The target was a lysozyme inhibitor of the LprI family from Acinetobacter, or possibly one domain of that protein. The site was an almost entirely helical surface, mixing charged side chains with hydrophobic ones.

The target sequence: MLTVSQFTFADESKFTKQFSICMDNSRGTTSEMLDCMGIETKYQDTRLNKAYKEVMVTLTAECKSQLQQVQRAWIKYRDTNCNFYADSLATLNSANCFMEITASRVALLQIGI

The binder was an antibody Fv, numbered here sequentially along each chain, and it began as: VH: QVQLKQSGAELMKPGASVKISCKATGYTFTDYAMEWVKQRPGHGLEWIGEIIALIDMENYNEKFKGKATLTADTSSNTAYMQLSSLTSEDSAVYYCARGLGGAFSKGFFYGFGFWGQGTSVTVSS VL: DIQLTQSPASLSASVGETVTITCRASGNIKLRLAWYQQKQGKSPQLLVYNADRLADGVPSRFSGSGSGTQYSLKINSLQPEDFGNYYCQHENFNTTTFGGGTKLELK

Backbone model:
Amino acid sequence: MLTVSQFTFADESKFTKQFSICMDNSRGTTSEMLDCMGIETKYQDTRLNKAYKEVMVTLTAECKSQLQQVQRAWIKYRDTNCNFYADSLATLNSANCFMEITASRVALLQIGI
Amino acid sequence: QVQLKQSGAELMKPGASVKISCKATGYTFTDYAMEWVKQRPGHGLEWIGEIIALIDMENYNEKFKGKATLTADTSSNTAYMQLSSLTSEDSAVYYCARGLGGAFSKGFFYGFGFWGQGTSVTVSS
Amino acid sequence: DIQLTQSPASLSASVGETVTITCRASGNIKLRLAWYQQKQGKSPQLLVYNADRLADGVPSRFSGSGSGTQYSLKINSLQPEDFGNYYCQHENFNTTTFGGGTKLELK
């Protein structure tokens, strides 16, 4: 009998413990929370670059070209989608959007291959 | 430490093409975009475009589409800008620069933190 | 398509004075603004990123502020090395725009 933890383990937070600690230590100010989200987003960006390189090594030339085109389209989608927000609360929502979608892309690349 | 070293000054004839290099050291080249900026004597700064070498994606200022072509060589950590059909309006100092944010995380760290020394291009009349 | 208007275009001041340079955007740029100093014959140097964050090594006499469409760079107690040109910059995800510049001269 498989336990629920085997299926839910893939649904755990995709963010670092450092992010959680940063958010917990923030005074709840927009500025400090944006700093935490920015640091985490840069970490997820680096993870994404690494995952992309690892996948590319496994692909044929045709599939490399297709993945490159998909990744270009994905970045335009994320940037357009996350920049829709317009005020200071929307700035936090935009930051969370960038962080979430970037982290989800890493997981998708790691799983979908 | 991050360093951007550009190729030397160029004296060019009208109608020719020139290719400027920007060699990057001190960081993982494919993790960041490379930016290009034009500055004419007595004028301000003008963004030309950027290249994300990891995915060979370029974004251009519309004014420079057809004038500038951005490329990169990830094996030598070098970005290139080619200017075609040179005129006297292309006489300028050209800078490469790197942003603070990663190639995919530019939405949080706005600003070009690292600059090359500049490459002077002079187009004779 | 965001346009940046810097003012003043030039400014004369004495050592020890406090000056403010402004950058107005044609639309809301959501703190996506940087400030640069450029001295004669040198590359630009980043002073402020994300509207109000000082870059590494920049003296605390520099400060950035603003929101929406209005942004400012303040230089407290000017030093001789602070004279030169200043540029604001807006960067969104796929484009970048510079302001026209402000020349800060010794009075």
């Amino acid at each position: 009998m498989l336990t629920v933890s085997q299926f839910t383990f893939a649904d755990e937070s995709k963010f670092t413990k450092q992010f959680s600690i940063c958010m917990d230590n923030s005074r709840g100010t927009t500025s400090e929370m944006l700093d935490c989200m920015g640091i985490e987003t840069k970490y997820q960006d680096t993870r994404l670059n690494k995952a992309y390189k690892e996948v590319m090594v496994t692909l044929t030339a045709e599939c490399k070209s297709q993945l490159q085109q998909v990744q270009r389209a994905w970045i335009k989608y994320r940037d357009t989608n996350c920049n829709f927000y317009a005020d200071s609360l929307a700035t936090l929502n935009s930051a969370n959007c960038f962080m979430e979608i970037t982290a989800s892309r890493v997981a998708l690349l790691q799983i979908g291959i | 430490q991050v360093q951007l070293k550009q190729s030397g000054a160029e004296l060019m004839k009208p109608g020719a093409s020139v290719k400027i290099s920007c060699k990057a050291t001190g960081y993982t080249f494919t993790d960041y975009a490379m930016e290009w900026v034009k500055q004419r004597p007595g004028h301000g700064l003008e963004w030309i475009g950027e290249i994300i070498a990891l995915i060979d994606m370029e974004n251009y200022n519309e004014k420079f589409k057809g004038k500038a072509t951005l490329t990169a060589d990830t094996s030598s950590n070098t970005a290139y800008m080619q200017l075609s059909s040179l005129t006297s309006e292309d006489s300028a100092v050209y800078y490469c620069a790197r942003g603070l944010g990663g190639a995919f995380s530019k939405g949080f760290f706005y600003g070009f933190g690292f600059w090359g020394q500049g490459t002077s291009v002079t187009v004779s009349s | 398509d965001i346009q940046l208007t810097q003012s003043p275009a030039s400014l004369s001041a004495s050592v020890g004075e406090t000056v403010t340079i402004t950058c107005r955007a044609s639309g809301n740029i959501k703190l996506r603004l940087a400030w640069y100093q450029q001295k004669q014959g040198k590359s630009p140097q980043l002073l402020v990123y994300n509207a109000d964050r000082l870059a590494d090594g920049v003296p605390s006499r520099f400060s950035g502020s603003g929101s929406g469409t209005q942004y400012s760079l303040k230089i407290n107690s000017l030093q001789p090395e602070d004279f030169g040109n200043y540029y604001c910059q807006h960067e969104n995800f796929n484009t970048t725009t510079f302001g026209g510049g402000t020349k800060l001269e010794l009075k």

All the structures and effects that follow came from computation, and none from experiment. Each candidate was made from the current lead and compared with it.

## Candidate 1: Charges and a hydroxyl

We begin with heavy-chain D56E + S105R + F109Y and light-chain R32K. D56 had formed a salt bridge with target R72, S105 had touched target T41 and D45, F109 had rested on target G38, and R32 had hydrogen-bonded to target N83.

Predicted affinity stood about level with that of the starting design, which remained the lead. E56 lost the salt bridge and R105 found no steady partner, while K32 kept its bond. Y109 added packing on target K42 and a hydrogen bond to the target I39 backbone, so gains and losses may have cancelled.

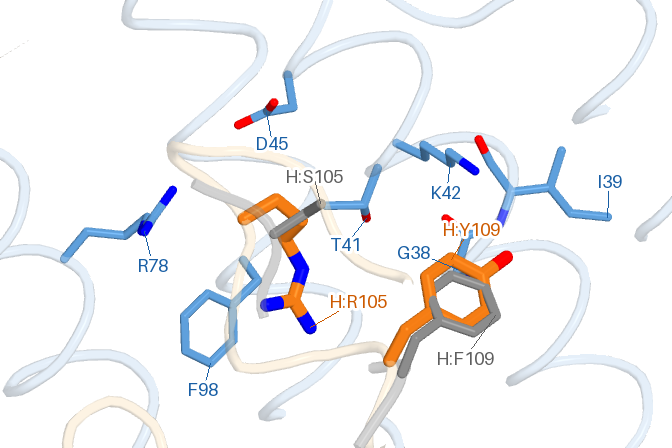
Heavy-chain F109Y + S105R near target G38, I39, K42 and D45, with old side chains gray, new ones orange and target residues blue. In every panel, a dashed line is a polar contact in that particular model; the text follows the consensus of the predictions, so the two can differ.

## Candidate 2: Around the central phenylalanine

Next came heavy-chain I55T + G102E + F104W and light-chain F93Y. I55 had packed against target Y52, Q71 and R72, and G102 had grazed target K42 and D45. F104 had nestled among target D45, L48, N49 and I75, and F93 had lain on target D79 and N83.

In silico, affinity hardly changed, and the lead stayed. The antibody, however, bound in a different pose. T55 moved to target M56 and K64, W104 to target N49, Y52 and K53, and Y93 to target I75, K76 and D79, while E102 had no steady contact. The tie therefore said little about the original pockets.

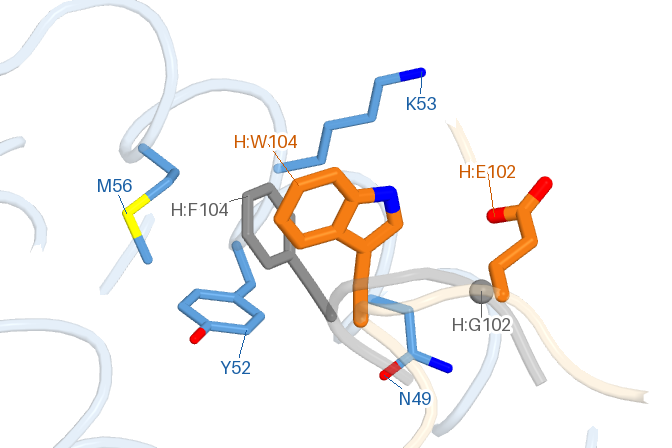
Heavy-chain F104W + G102E with target N49, Y52, K53 and M56, the old binder overlaid on the new pose.

## Candidate 3: Heavy-chain position 110

Heavy-chain Y110R replaced a CDR-H3 tyrosine that had made no lasting contact with the target.

The computed verdict was improved binding, and this became the current lead. R110 formed a salt bridge with target D35, and heavy-chain D31 gained one with target K53, though some contacts around target G38, T41 and K42 disappeared. A long, positive side chain reaching a carboxylate was the likeliest source of the gain.

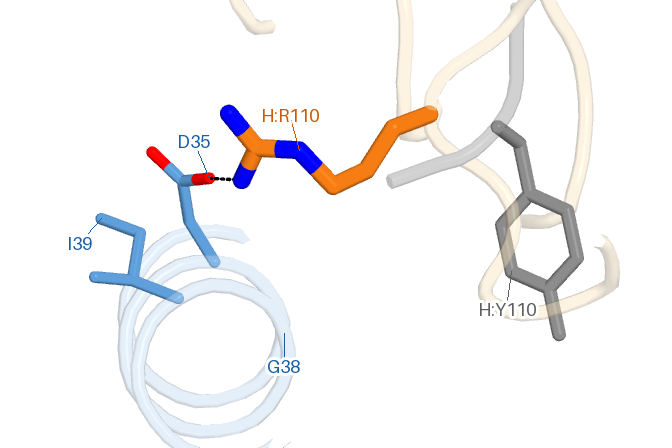
Heavy-chain Y110R beside target D35, G38 and I39, the old binder overlaid on the new pose.

## Candidate 4: Both third loops

Here heavy-chain L100Y + K106A joined light-chain E91M + N94T. L100 had only brushed target K42, and the others had no steady target contacts.

Together, these CDR3 substitutions strengthened predicted binding, and all were carried forward in the new lead. Y100 packed on target I39 and K42, while T94 packed on target D79 and hydrogen-bonded to target N83. A106 and M91 stayed out of contact. Heavy-chain F109 also took over from its neighbor F108 on target M37, G38 and T41. Fuller coverage of the helices plausibly helped, but no single substitution could be credited.

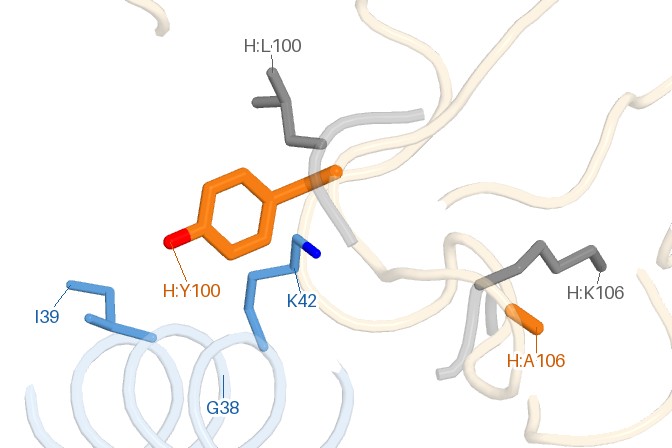
Heavy-chain L100Y + K106A near target G38, I39 and K42.

## Candidate 5: Polar and aromatic exchanges

This candidate combined heavy-chain Y100Q + F104Y + R110Y with light-chain T94M. Y100, R110 and T94 had held the contacts just described, and F104 had filled its pocket, which now included target Q71.

Put simply, the antibody was predicted to stick far less tightly. The pose shifted, Q100 and M94 lost touch with the target, and Y104 packed only on target D45 and R78. Y110 traded the salt bridge for a hydrogen bond to the target G38 backbone. Losing several anchors together probably explained the size of the drop.

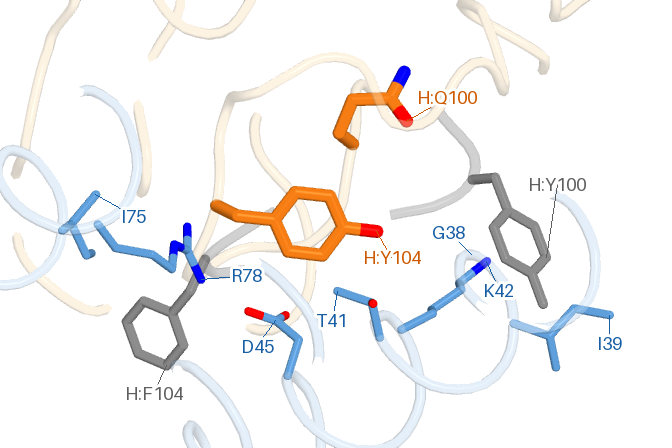
Heavy-chain F104Y + Y100Q with target I39, K42, D45, I75 and R78.

## Candidate 6: The base of CDR-H3

Heavy-chain G99P altered a glycine that had no steady contact with the target.

In this mutant, modelled binding was greatly diminished. The proline made no contact either, but the pose moved. Heavy-chain M57 left target I75 and K76, and heavy-chain Y100 left target I39. Proline restricts the backbone, so it may have bent the loop away from its binding shape.

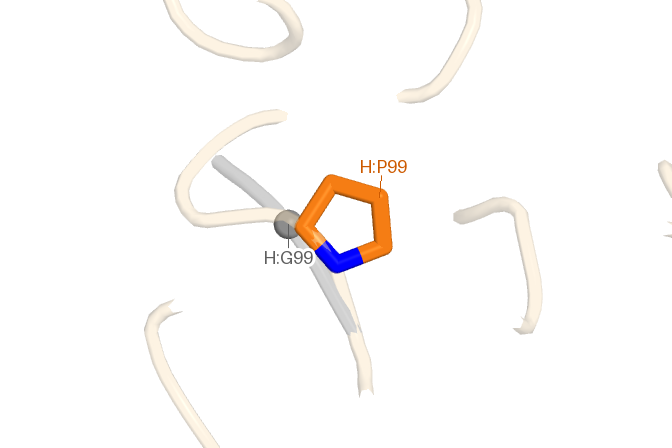
Heavy-chain G99P, the old binder overlaid on the new pose, with no target residue near enough to draw.

## Candidate 7: One methyl group

Heavy-chain I55V trimmed a side chain that had packed on target Y52, Q71 and R72.

Predicted affinity stood roughly level with that of the current lead, which was retained. V55 kept that packing and the backbone hydrogen bond to target R72, although heavy-chain F104 slipped off target I75. Either branched hydrophobic residue seemed sufficient here.

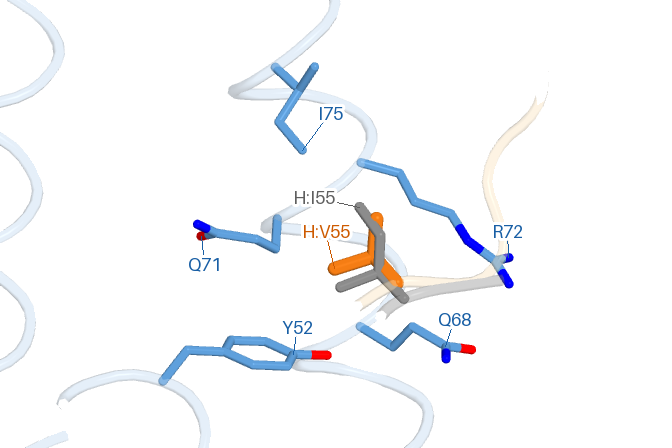
Heavy-chain I55V against target Y52, Q71 and R72.

## Candidate 8: Hydrophobic replacements

Heavy-chain F109L came with light-chain R32F + N50M + T94Y. F109 had covered target M37, G38, T41, A95 and F98. R32, N50 and T94 had hydrogen-bonded to target T91, S31 and N83, respectively.

In silico, the combination lowered affinity. L109 reached only target G38. F32 and M50 offered packing in place of hydrogen bonds, and Y94 bonded to target T80 instead of N83. The smaller hydrophobic footprint and the lost polar contacts could both have contributed.

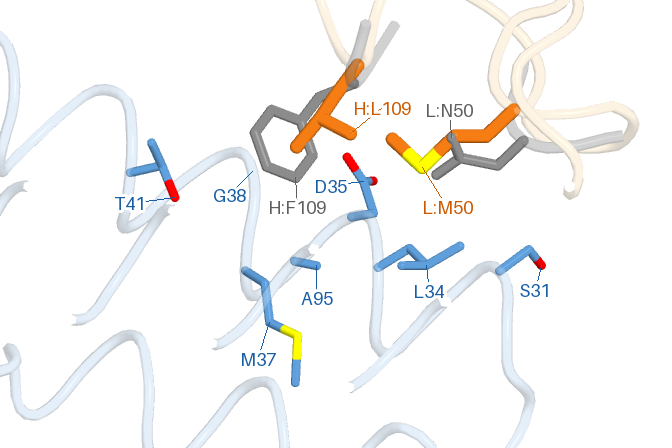
Heavy-chain F109L and light-chain N50M with target S31, L34, D35, M37 and G38.

## Candidate 9: Heavy-chain position 103

Heavy-chain A103V enlarged a residue whose backbone had hydrogen-bonded to target D45.

The predicted verdict was reduced binding. V103 kept the bond and even added packing on target D45 and I75. However, heavy-chain F109 lost target M37 and F98, and light-chain R32 lost target T91. The extra bulk may have nudged better contacts out of place.

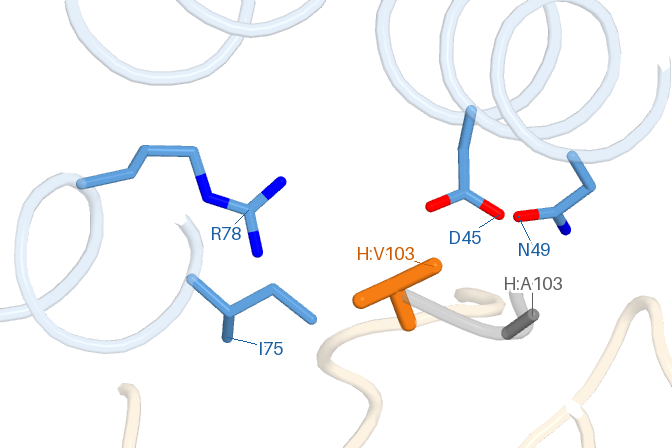
Heavy-chain A103V near target D45, N49, I75 and R78.

## Candidate 10: A framework residue

Light-chain Y49S replaced a tyrosine that had both packed on target D35 and hydrogen-bonded to it.

This framework substitution weakened computed binding. S49 made no steady contact, and neighboring light-chain N50 lost its bond to the target S31 backbone. Serine had a hydroxyl too, but apparently lacked the reach that the ring had provided.

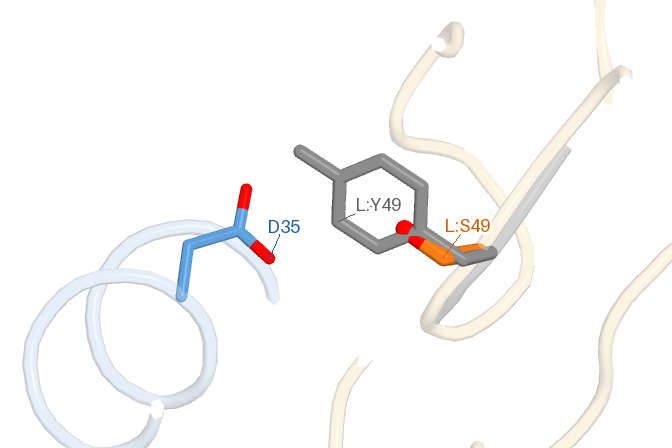
Light-chain Y49S and target D35.

## Candidate 11: Four aromatic positions

Now heavy-chain F104Y + F108L + F109L was paired with light-chain Y49P. F104 had occupied its pocket, F109 its patch between target M37 and F98, and Y49 had engaged target D35. F108 had no steady contact.

Put simply, the binder was expected to hold on much less tightly. Y104 remained in the pocket and added a hydrogen bond to target Q71, but L108, L109 and P49 all lacked steady contacts. The losses at positions 109 and 49 were the likelier culprits, though this candidate could not separate the effects.

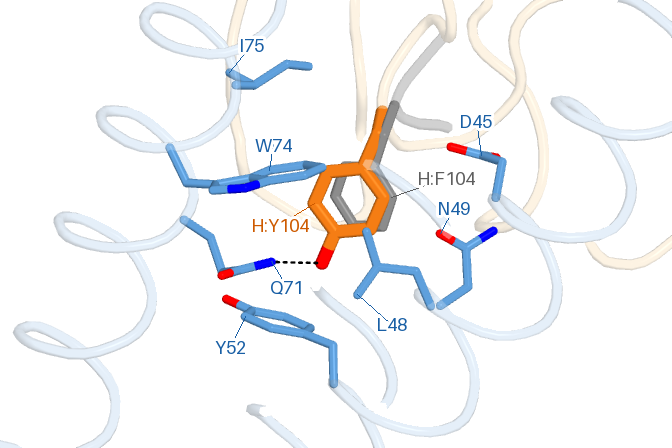
Heavy-chain F104Y among target L48, N49, Q71, W74 and I75.

## Candidate 12: Light-chain position 50

Light-chain N50D changed an amide that had hydrogen-bonded to the target S31 backbone and packed on target S31 and L34.

The mutant's predicted binding was diminished. D50 lost those contacts and placed a negative charge near target D35, while heavy-chain Y100 came away from target I39 and K42. Charge repulsion, together with the loss of a hydrogen-bond donor, offered a natural explanation.

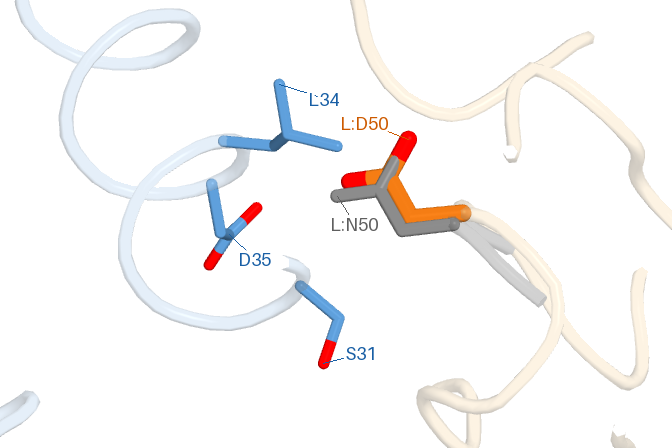
Light-chain N50D near target S31, L34 and D35.

## Candidate 13: Light-chain position 93

Light-chain F93L replaced a ring that had spanned target D79, C82, N83, S94 and F98, with a backbone hydrogen bond to N83.

Computed affinity fell below that of the current lead. L93 no longer reached target C82 or S94, and the backbone bond was gone. Leucine probably filled this broad surface less well, and new hydrogen bonds from heavy-chain Y100 did not make up the difference.

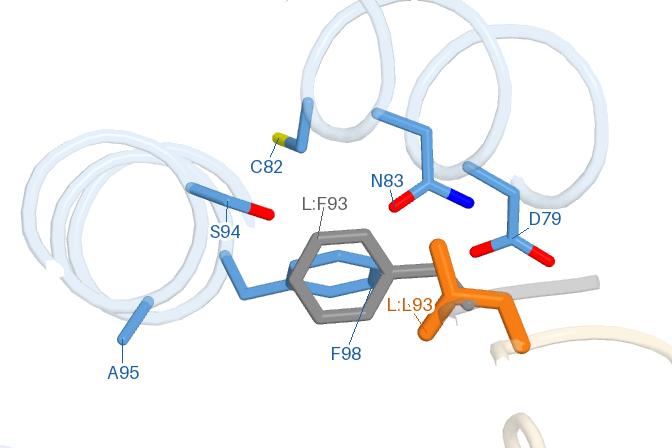
Light-chain F93L against target D79, C82, N83, S94 and F98.

## Candidate 14: Light-chain position 52

Light-chain D52T exchanged an aspartate that had hydrogen-bonded to target S31.

In silico, this lowered affinity. T52 kept the bond, so the local contacts did not explain the result. Farther away, heavy-chain Y100 lost target I39 and K42, and heavy-chain F109 lost target F98.

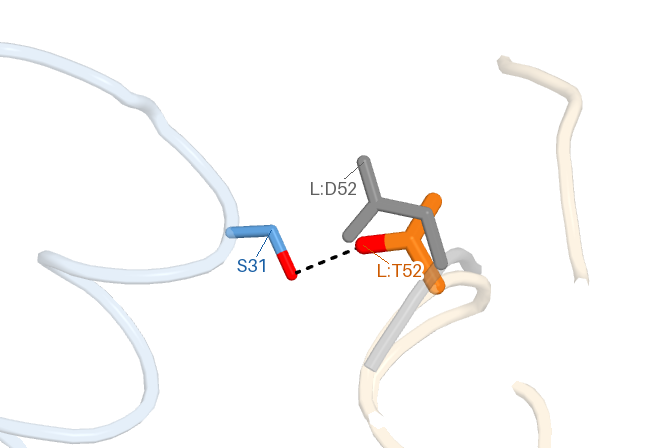
Light-chain D52T and target S31.

## Candidate 15: Across the interface

This one carried heavy-chain I55Q + M57E + S105L and light-chain R53Y. I55 and M57 had packed around target R72, and S105 had touched target F98. R53 had formed salt bridges with target E32 and D35.

The computed verdict was sharply reduced binding. No reliable pose emerged, so there were no new contacts to read. Turning hydrophobic contacts polar while removing a well-paired charge may have been too much at once.

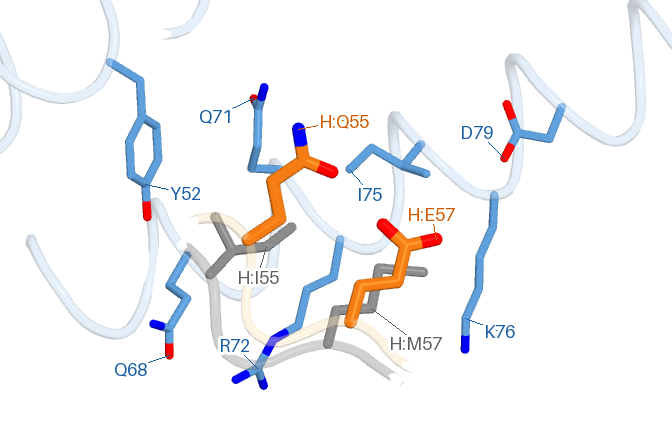
Heavy-chain I55Q + M57E overlaid on the earlier design's pose, near target Y52, Q71, R72 and K76.

## Candidate 16: Aspartate to amide

Light-chain D52N returned to the aspartate bonded to target S31, keeping its shape but removing its charge.

This CDR-L2 substitution weakened predicted binding. As with threonine, the hydrogen bond survived while heavy-chain Y100 lost its packing. The charge may have mattered indirectly, but the contacts did not show how.

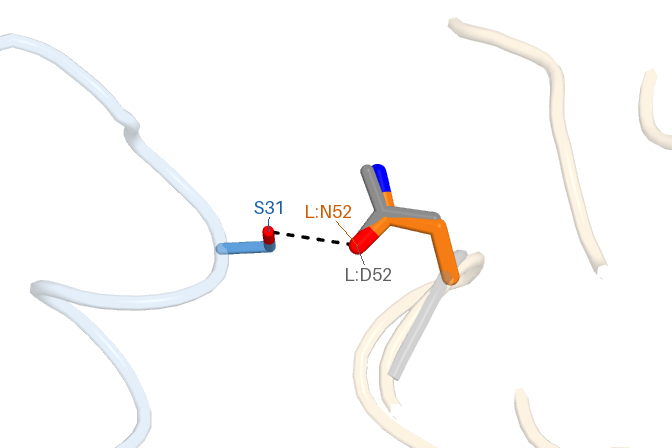
Light-chain D52N and target S31.

## Candidate 17: Heavy-chain position 102

Heavy-chain G102V added a branched side chain where glycine had only skimmed target K42 and D45.

Put simply, the antibody was predicted to stick far more weakly, and the modelling settled on no dependable pose. Glutamate here had accompanied a tie in candidate 2, but in another pose and with other substitutions. The original arrangement may therefore have needed glycine's small size or backbone freedom.

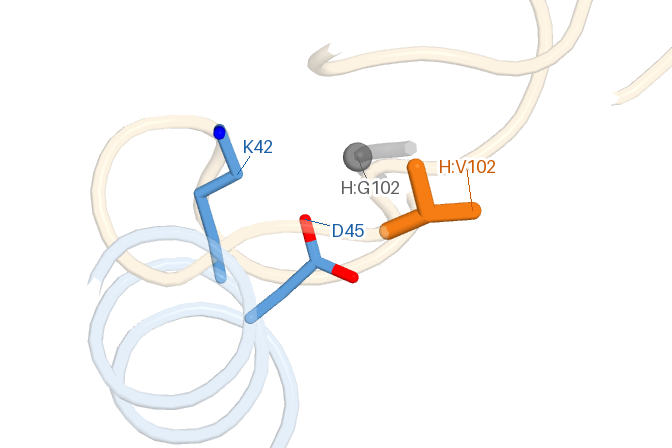
Heavy-chain G102V overlaid on the earlier design's pose, beside target K42 and D45.

## What the target wanted

The best design was candidate 4, carrying heavy-chain L100Y + K106A + Y110R and light-chain E91M + N94T. Its predicted binding was far better than at the start, and its interface was modelled with confidence.

Its sequence: VH: QVQLKQSGAELMKPGASVKISCKATGYTFTDYAMEWVKQRPGHGLEWIGEIIALIDMENYNEKFKGKATLTADTSSNTAYMQLSSLTSEDSAVYYCARGYGGAFSAGFFRGFGFWGQGTSVTVSS VL: DIQLTQSPASLSASVGETVTITCRASGNIKLRLAWYQQKQGKSPQLLVYNADRLADGVPSRFSGSGSGTQYSLKINSLQPEDFGNYYCQHMNFTTTTFGGGTKLELK

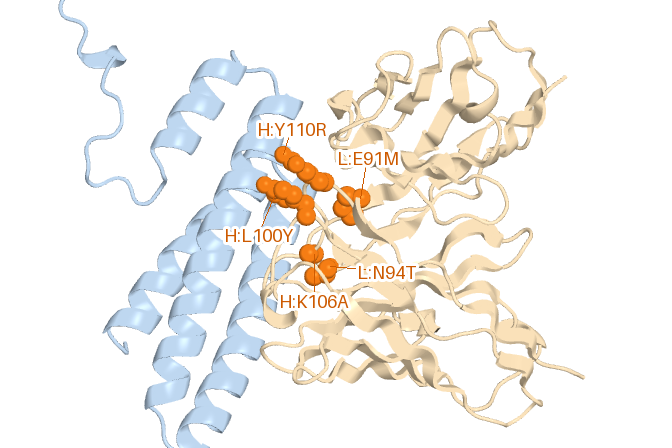
The final complex, with the target pale blue, the binder pale orange and side chains that differ from the start as orange spheres.

The predictions favored meeting the acidic patch at target E32 and D35 with positive charges and hydrogen-bond donors, supplied by heavy-chain R110 and light-chain Y49, N50 and R53. They also favored aromatic rings on the helical faces: heavy-chain Y100 on target I39 and K42, heavy-chain F104 beside target L48 and I75, heavy-chain F109 between target M37 and F98, and light-chain F93 near target C82. Of those rings, only F93 was tested alone.

Heavy-chain position 55 accepted isoleucine or valine against target Y52. Light-chain T94 provided a small polar partner for target N83, though it too changed only in groups, and light-chain position 52 preferred aspartate.

The predictions argued against a negative charge beside target D35, against shrinking the contacting rings, and against stiffening or crowding CDR-H3 at heavy-chain G99, G102 and A103. Those small residues touched little of the target, yet they appeared to let the larger side chains land.